Target, the copper chaperone PCu(A)C from Alphaproteobacteria: MSIISRTLRTGLAAAALIIAAGTASAHEYKLGELHIGHPWARASVNVGGTAGAFLTVENHGSAPDRLVAVSTPVAEVAEIHESFEDKGVMRMRRVEGVEIPAGGEAKLAPGGYHIMLIKLKQAIMPGEKVPATLTFEKAGTIDVELAIEKPGAGADMGHDMKKMDHSAH

Starting design, a 72-residue minibinder: QRRRYSRRELEEMIEEDRGFMEVFLNEALEENGGDGRRARRSFRRKMRNFYGRDLDDLAEYFLDRNRDRLEQ

In silico complex, binder last:
Amino acid sequence: MSIISRTLRTGLAAAALIIAAGTASAHEYKLGELHIGHPWARASVNVGGTAGAFLTVENHGSAPDRLVAVSTPVAEVAEIHESFEDKGVMRMRRVEGVEIPAGGEAKLAPGGYHIMLIKLKQAIMPGEKVPATLTFEKAGTIDVELAIEKPGAGADMGHDMKKMDHSAH
Amino acid sequence: QRRRYSRRELEEMIEEDRGFMEVFLNEALEENGGDGRRARRSFRRKMRNFYGRDLDDLAEYFLDRNRDRLEQ
């Protein structure tokens, strides 16, 4: 028990990059009191097209913050959008930021808030990682890697409770 | 040269991404005054822009599920 809680587990995650390929390189990012998790983007072969990107932010602090900007070298523009239902009709609009409540979280996921990578300068292929810079109103900036995933990957990764066990092996 | 997807695979993709595809279809219909043939072309273009040509099957499956909205 105590051996498992020491640097061996931390070292195993860092030293076992190839063994824990799905988890070690996509682990939590920290910026002040913000913890940014699971940054990923949908694969796209369409240069000049658009791709969605997603992440979660937990705010462990006592003051709210806002994600206000995103940039990446693989797209001309990155915008924050919100999907919402208006009188039974699904719509999207650009928003200026996403609030992360004090002691709370914000999820950028399909069907809600999300990042749009617009006018892709290159294809982004499954298995690749691409850099992105996130700007928070109070906490400042942080560089993360977006894990590039095939369409439908999010449903596979979180949908089946039997598959929760595959990340342990 | 196009990957073919099973019905189950397409349904999983729709479940995850229905918000995007619904928006694209709504935009396509509004932009074309409800004309079904023009809306299908516009929707296919939006889907190719967002997903690429590898997922043309997804676009066609979604259009088929929404035939009633496109019968003009």

The site spanned target strands bearing Arg42, Phe54, Val89 to Met92, His114 and Met116, loops around Asn46, Pro110 and Pro151, and a helical stretch at Ala153 to Ala155. The binder's first helix ran from target Pro151 to the Met90 strand, while its second met the target between Asn46 and Ala51. Each step was compared with the parent, the best design up to that point. All structures and effects came from a prediction model's assessment of the interface, and none was confirmed by experiment.

Step 1, Val23Leu, was predicted to be severely damaging. Binder Val23, in the first helix, had rested against target Met90, Arg91 and Met92, and with leucine the model could not place the binder reliably. Leucine is just as hydrophobic but reaches farther, so the likely problem was lack of room against the strand.

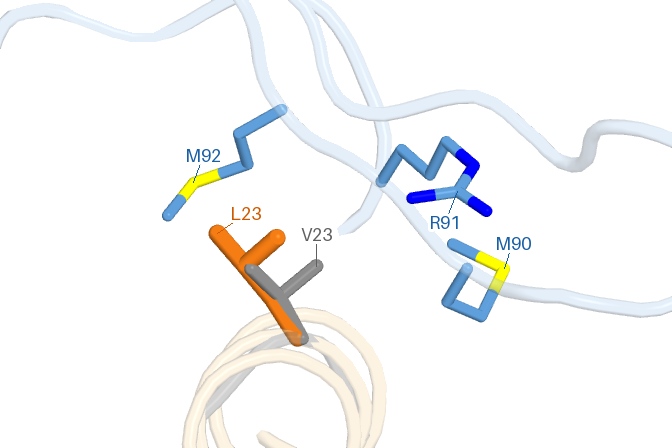
Val23Leu laid onto the parent's pose beside target Met90, Arg91 and Met92, with the old side chain gray, the new one orange and target residues blue. In every panel, a dashed line is a polar contact in that particular model; the discussion ignores those that don't recur across predictions.

Step 2, Glu15Asp + Phe20Leu, was far inferior by the score and gave no dependable pose. In the first helix, Glu15 had lacked a stable partner, whereas Phe20 had nestled among target Phe54, Met92, Pro110 and His114. Losing the broad ring from this largely nonpolar patch seemed the likelier cause, though aspartate could also have weakened the helix.

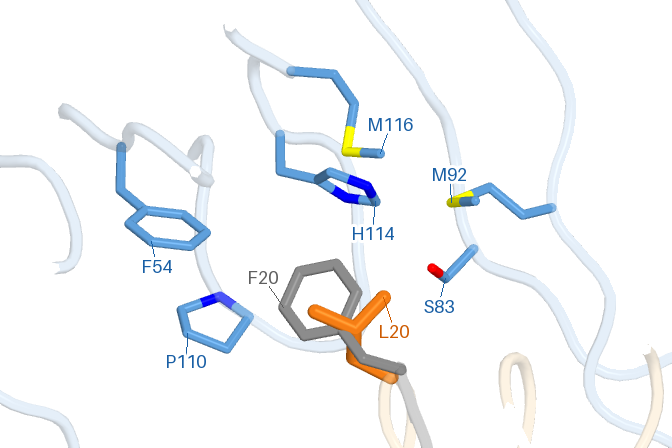
Phe20Leu among target Phe54, Met92, Pro110 and His114.

Step 3, Met13Asn + Asp17His, was predicted to do heavy damage, leaving the binder's position uncertain. Met13 had lain against target Pro151, and Asp17, one turn along the first helix, had formed a salt bridge with target Arg42. The pair removed both a hydrophobic contact and a complementary charge, and either loss could have mattered.

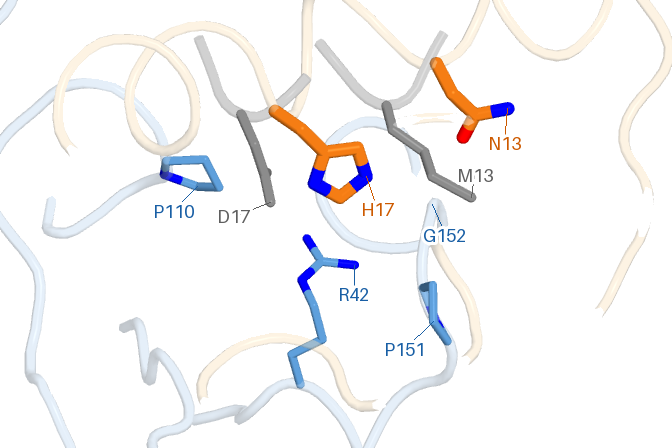
Met13Asn + Asp17His near target Arg42 and Pro151.

Step 4, Glu15Leu + Glu16Leu, was inferior by the score, with no trustworthy placement. Unlike its neighbor, binder Glu16 had engaged the target, touching Pro110, Gly154 and Ala155 and hydrogen bonding to the Ala155 backbone. A leucine side chain cannot make that bond, which offered a plausible but unisolated explanation.

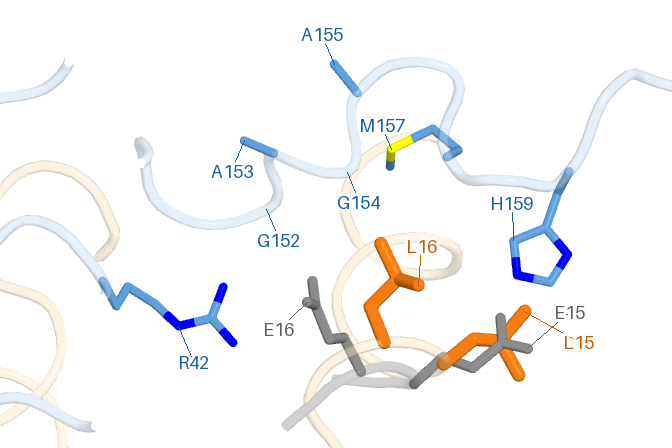
Glu15Leu + Glu16Leu with target Arg42, Gly154 and Ala155.

In step 5, Phe50Leu + Leu55Thr was predicted to be highly damaging, and the complex was poorly defined. Binder Phe50, in the second helix, had covered target Thr50, Ala51 and Met116, while Leu55, in a loop, had leaned on target Pro151. Both replacements were smaller, suggesting that too little nonpolar surface remained at one or both places.

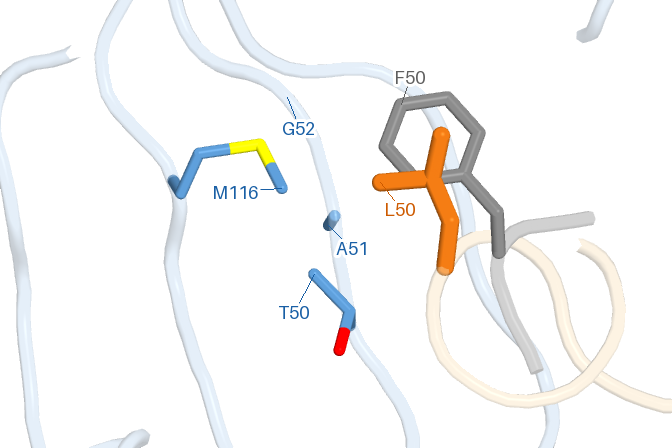
Phe50Leu beside target Thr50, Ala51, Gly52 and Met116.

Step 6, Arg48Ala, was predicted to be tolerated, scoring about level with the parent. This second-helix residue hydrogen bonded to target Asn46 through its own backbone, and alanine kept the bond, so the long side chain appeared dispensable. The bond from binder Glu16 to target Ala155 disappeared without evident cost. The parent was retained.

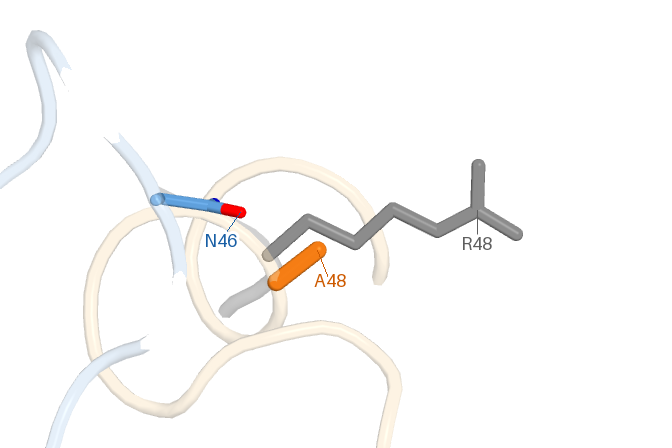
Arg48Ala next to target Asn46.

Step 7, Glu12Ala + Met13Ile, was superior by the score. Binder Glu12 had sat near the like charge of target Asp156, and alanine made no persistent contact. Ile13 took over methionine's contact with target Pro151. Relief of repulsion, a better fit from the less flexible isoleucine, or both could have accounted for the gain. The two substitutions were carried forward in a new parent.

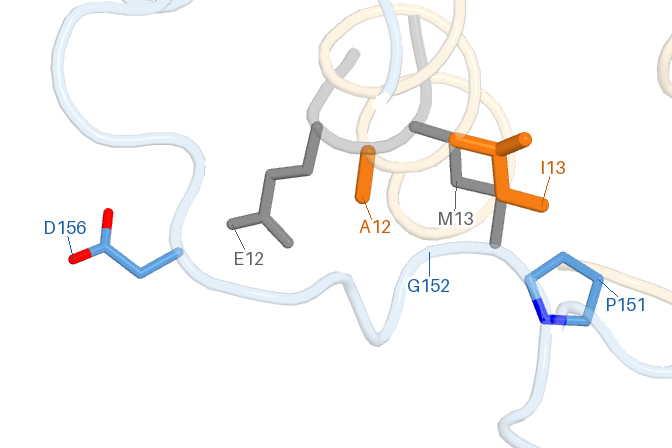
Glu12Ala + Met13Ile near target Pro151, Gly152 and Asp156.

Step 8, Phe20Glu + Glu30Ser, proved far inferior by the score, and no credible pose emerged. It put a charge where binder Phe20 had met target Phe54, Met92, Pro110 and His114, and removed the salt bridge between binder Glu30, farther along the first helix, and target Arg91. Burying a carboxylate is usually costly, but the missing bridge may have contributed.

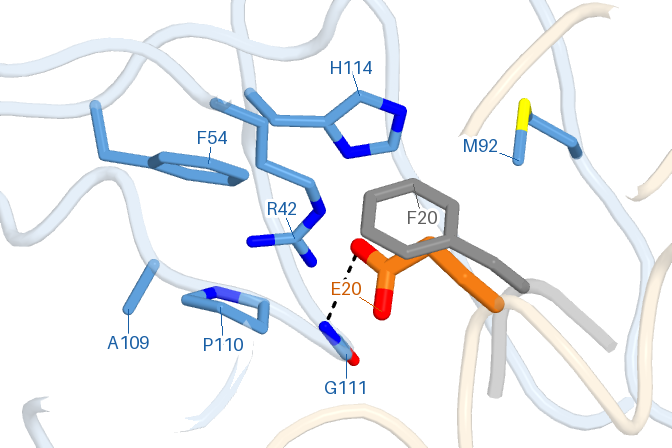
Phe20Glu among target Phe54, Met92, Pro110 and His114.

For step 9, Asn26Phe + Asn49Phe, the prediction was severe damage and an unresolved binding mode. Binder Asn26, in the first helix, had touched target Val89 and hydrogen bonded to the Met90 backbone. Binder Asn49, in the second, had lain against target Gly49, bonding to Asn46 through its backbone and to Thr50 through both backbone and side chain. The rings could not replace the amides' hydrogen bonds and may have crowded these close approaches.

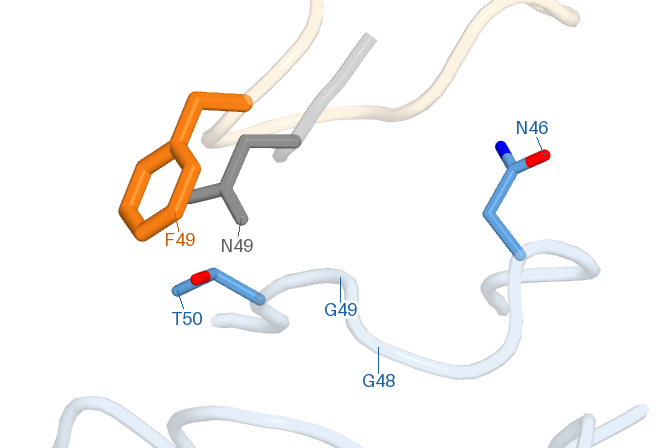
Asn49Phe beside target Asn46, Gly48, Gly49 and Thr50.

Step 10, Ser42Ala + Leu55Tyr, was predicted to be advantageous. Binder position 42, in the second helix, had no lasting target contact with either residue. Tyr55 kept leucine's contact with target Pro151, and binder Tyr51 now reached that proline too. Aromatic rings stack well on proline, a plausible source of the gain, although alanine may also have steadied the helix. Both substitutions entered the parent.

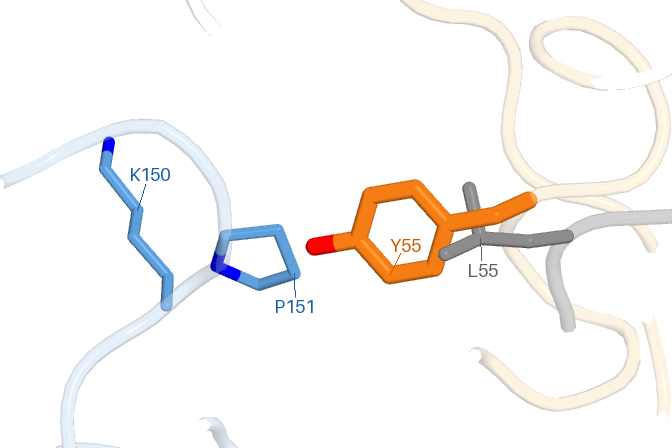
Leu55Tyr beside target Lys150 and Pro151.

Step 11, Gly19Ala, came out superior by the score. Binder Gly19 had only grazed target Met90, whereas alanine settled against it, and binder Phe50 picked up a contact with target Ala51, as in the starting design. The added methyl probably filled a small gap, and alanine also suits the middle of a helix better than glycine. This variant became the parent.

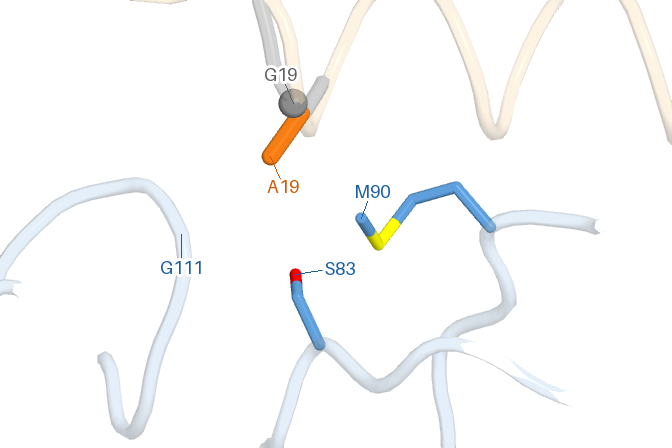
Gly19Ala near target Ser83, Met90 and Gly111.

Step 12, Arg48Ile, was essentially neutral by the score and was not adopted. The backbone bond to target Asn46 again survived, although binder Phe50 lost touch with target Gly52. Together with the alanine variant, this suggested that the main chain did the work at binder position 48.

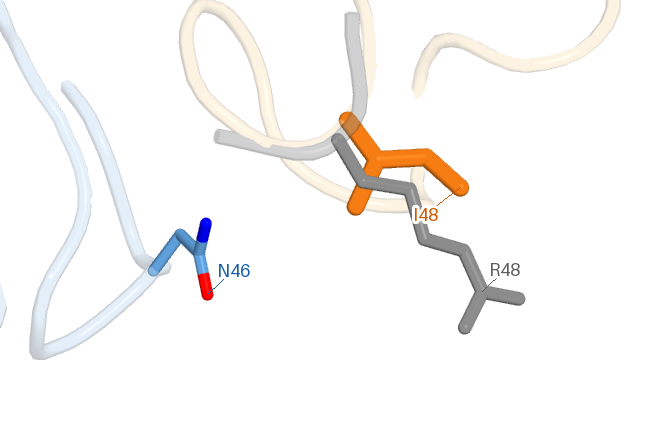
Arg48Ile next to target Asn46.

Step 13, Ile13Tyr + Asp17Ser, was predicted to be strongly damaging, and the model settled on no reliable arrangement. A large ring replaced binder Ile13 at target Pro151, and serine could not sustain the salt bridge from Asp17 to target Arg42. Both variants lacking Asp17 had fared badly, but both also altered position 13, so the bridge's own contribution remained unknown.

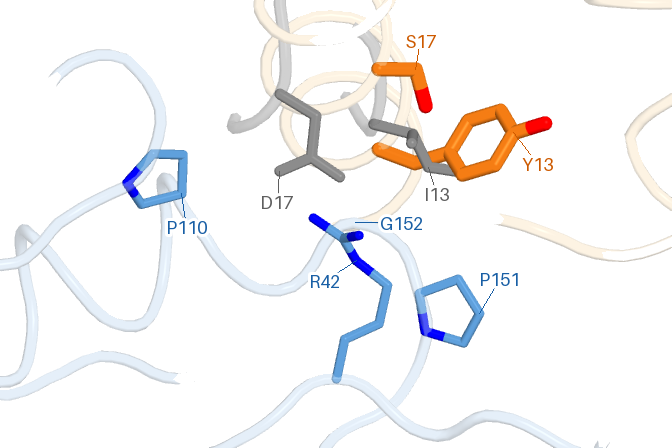
Ile13Tyr + Asp17Ser near target Arg42, Pro151 and Gly152.

Step 14, Phe20His, was far inferior by the score. Histidine touched and hydrogen bonded to target His114 but gave up phenylalanine's contacts with target Phe54, Met92 and Pro110. Binder Ala19 also lost target Met90, and binder Glu16 lost its bond to target Ala155. This lone substitution showed that position 20 mattered in itself, apparently because a smaller, polar ring could not cover the hydrophobic patch.

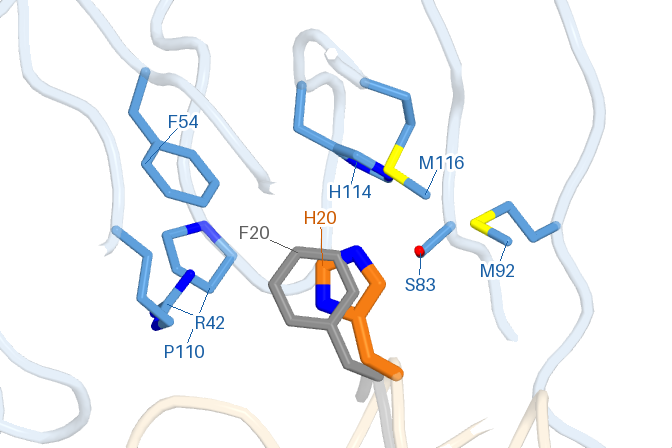
Phe20His among target Phe54, Met92, Pro110 and His114.

Step 15, Glu16Met + Phe20Leu, was predicted to be very damaging and yielded no convincing pose. In this parent, binder Glu16 formed a salt bridge with target Arg42, lay against Gly152, and hydrogen bonded to the backbones of Gly152, Gly154 and Ala155. Methionine offered similar length without the carboxylate, while leucine again removed the Phe20 ring. Either could have caused the decline.

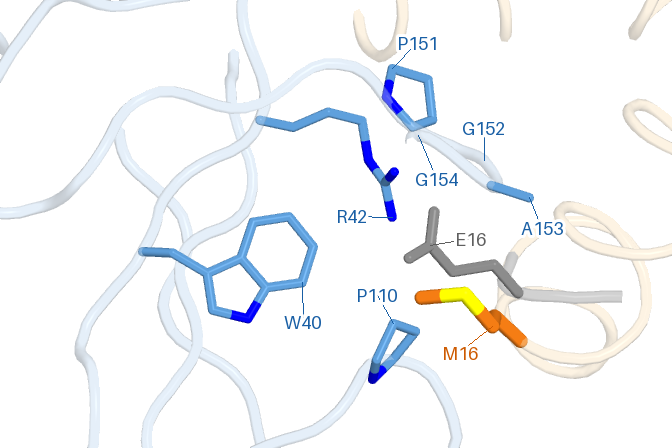
Glu16Met near target Arg42, Gly152, Ala153 and Gly154.

Step 16, Ile14Val, was predicted to be tolerated, with little change either way. Neither side chain made a consistent target contact from this first-helix position, so trimming one carbon presumably left the interface alone. The parent stayed as it was.

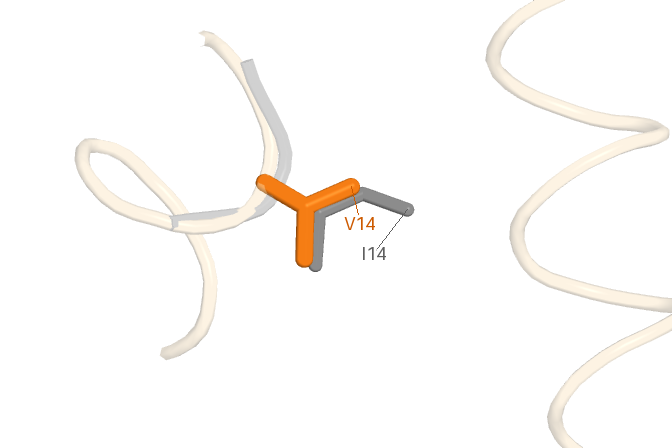
Ile14Val, with no target residue close enough to be drawn.

Step 17, Ile13Trp, was markedly inferior by the score. Tryptophan kept the contact with target Pro151 and added Gly152, but the bond from binder Glu16 to target Ala155 was lost, as were the contacts of binder Asn49 with target Gly49 and binder Phe50 with target Ala51. The bulky indole may have shifted the whole binder, trading a local contact for losses along both helices.

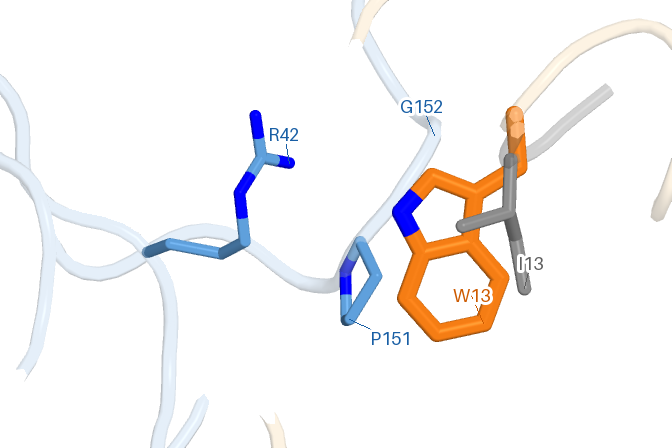
Ile13Trp near target Arg42, Pro151 and Gly152.

The best design was the product of step 11, carrying Glu12Ala + Met13Ile + Gly19Ala + Ser42Ala + Leu55Tyr. It was far superior to the start by the score, and its interface was modelled with confidence.

Final design: QRRRYSRRELEAIIEEDRAFMEVFLNEALEENGGDGRRARRAFRRKMRNFYGRDYDDLAEYFLDRNRDRLEQ

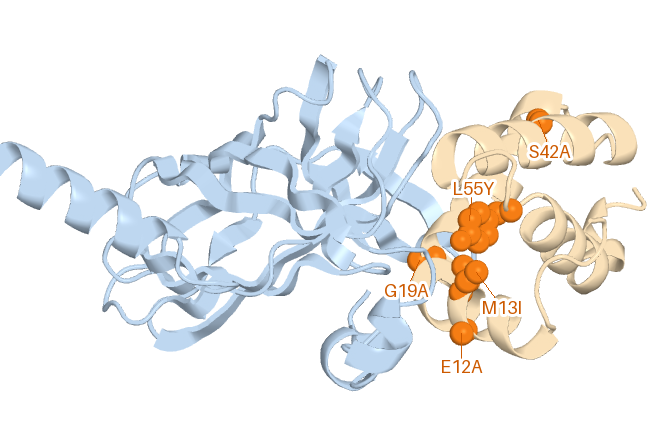
The final complex, with the target pale blue, the binder pale orange and side chains differing from the start as orange spheres.

Overall, the predictions favored a hydrophobic center with closely matched side chains: binder Phe20 on target Phe54, Met92, Pro110 and His114, compact Val23 on the Met90 to Met92 strand, and Ala19 against Met90. At target Pro151 they favored a medium-sized nonpolar residue such as isoleucine at binder position 13, accompanied by Tyr51 and Tyr55. Binder Phe50 covered target Thr50 to Gly52 and Met116.

Around these, the favored designs kept binder Glu16 and Asp17 facing target Arg42, with Glu16 also bonding to the target backbone, and Glu30 facing target Arg91. Binder Asn26 and Asn49 supplied small amides for target Met90 and Thr50, and an uncharged position 12 avoided repulsion from target Asp156. Support for these polar positions, and for Phe50 and Tyr55, came only from paired substitutions. Binder positions 14 and 48 accepted the changes tried. The clearest things to avoid, by prediction, were extra bulk at positions 13 and 23 and a smaller or polar residue at 20, followed by changes that stripped away the charge pairs and hydrogen bonds bordering the center.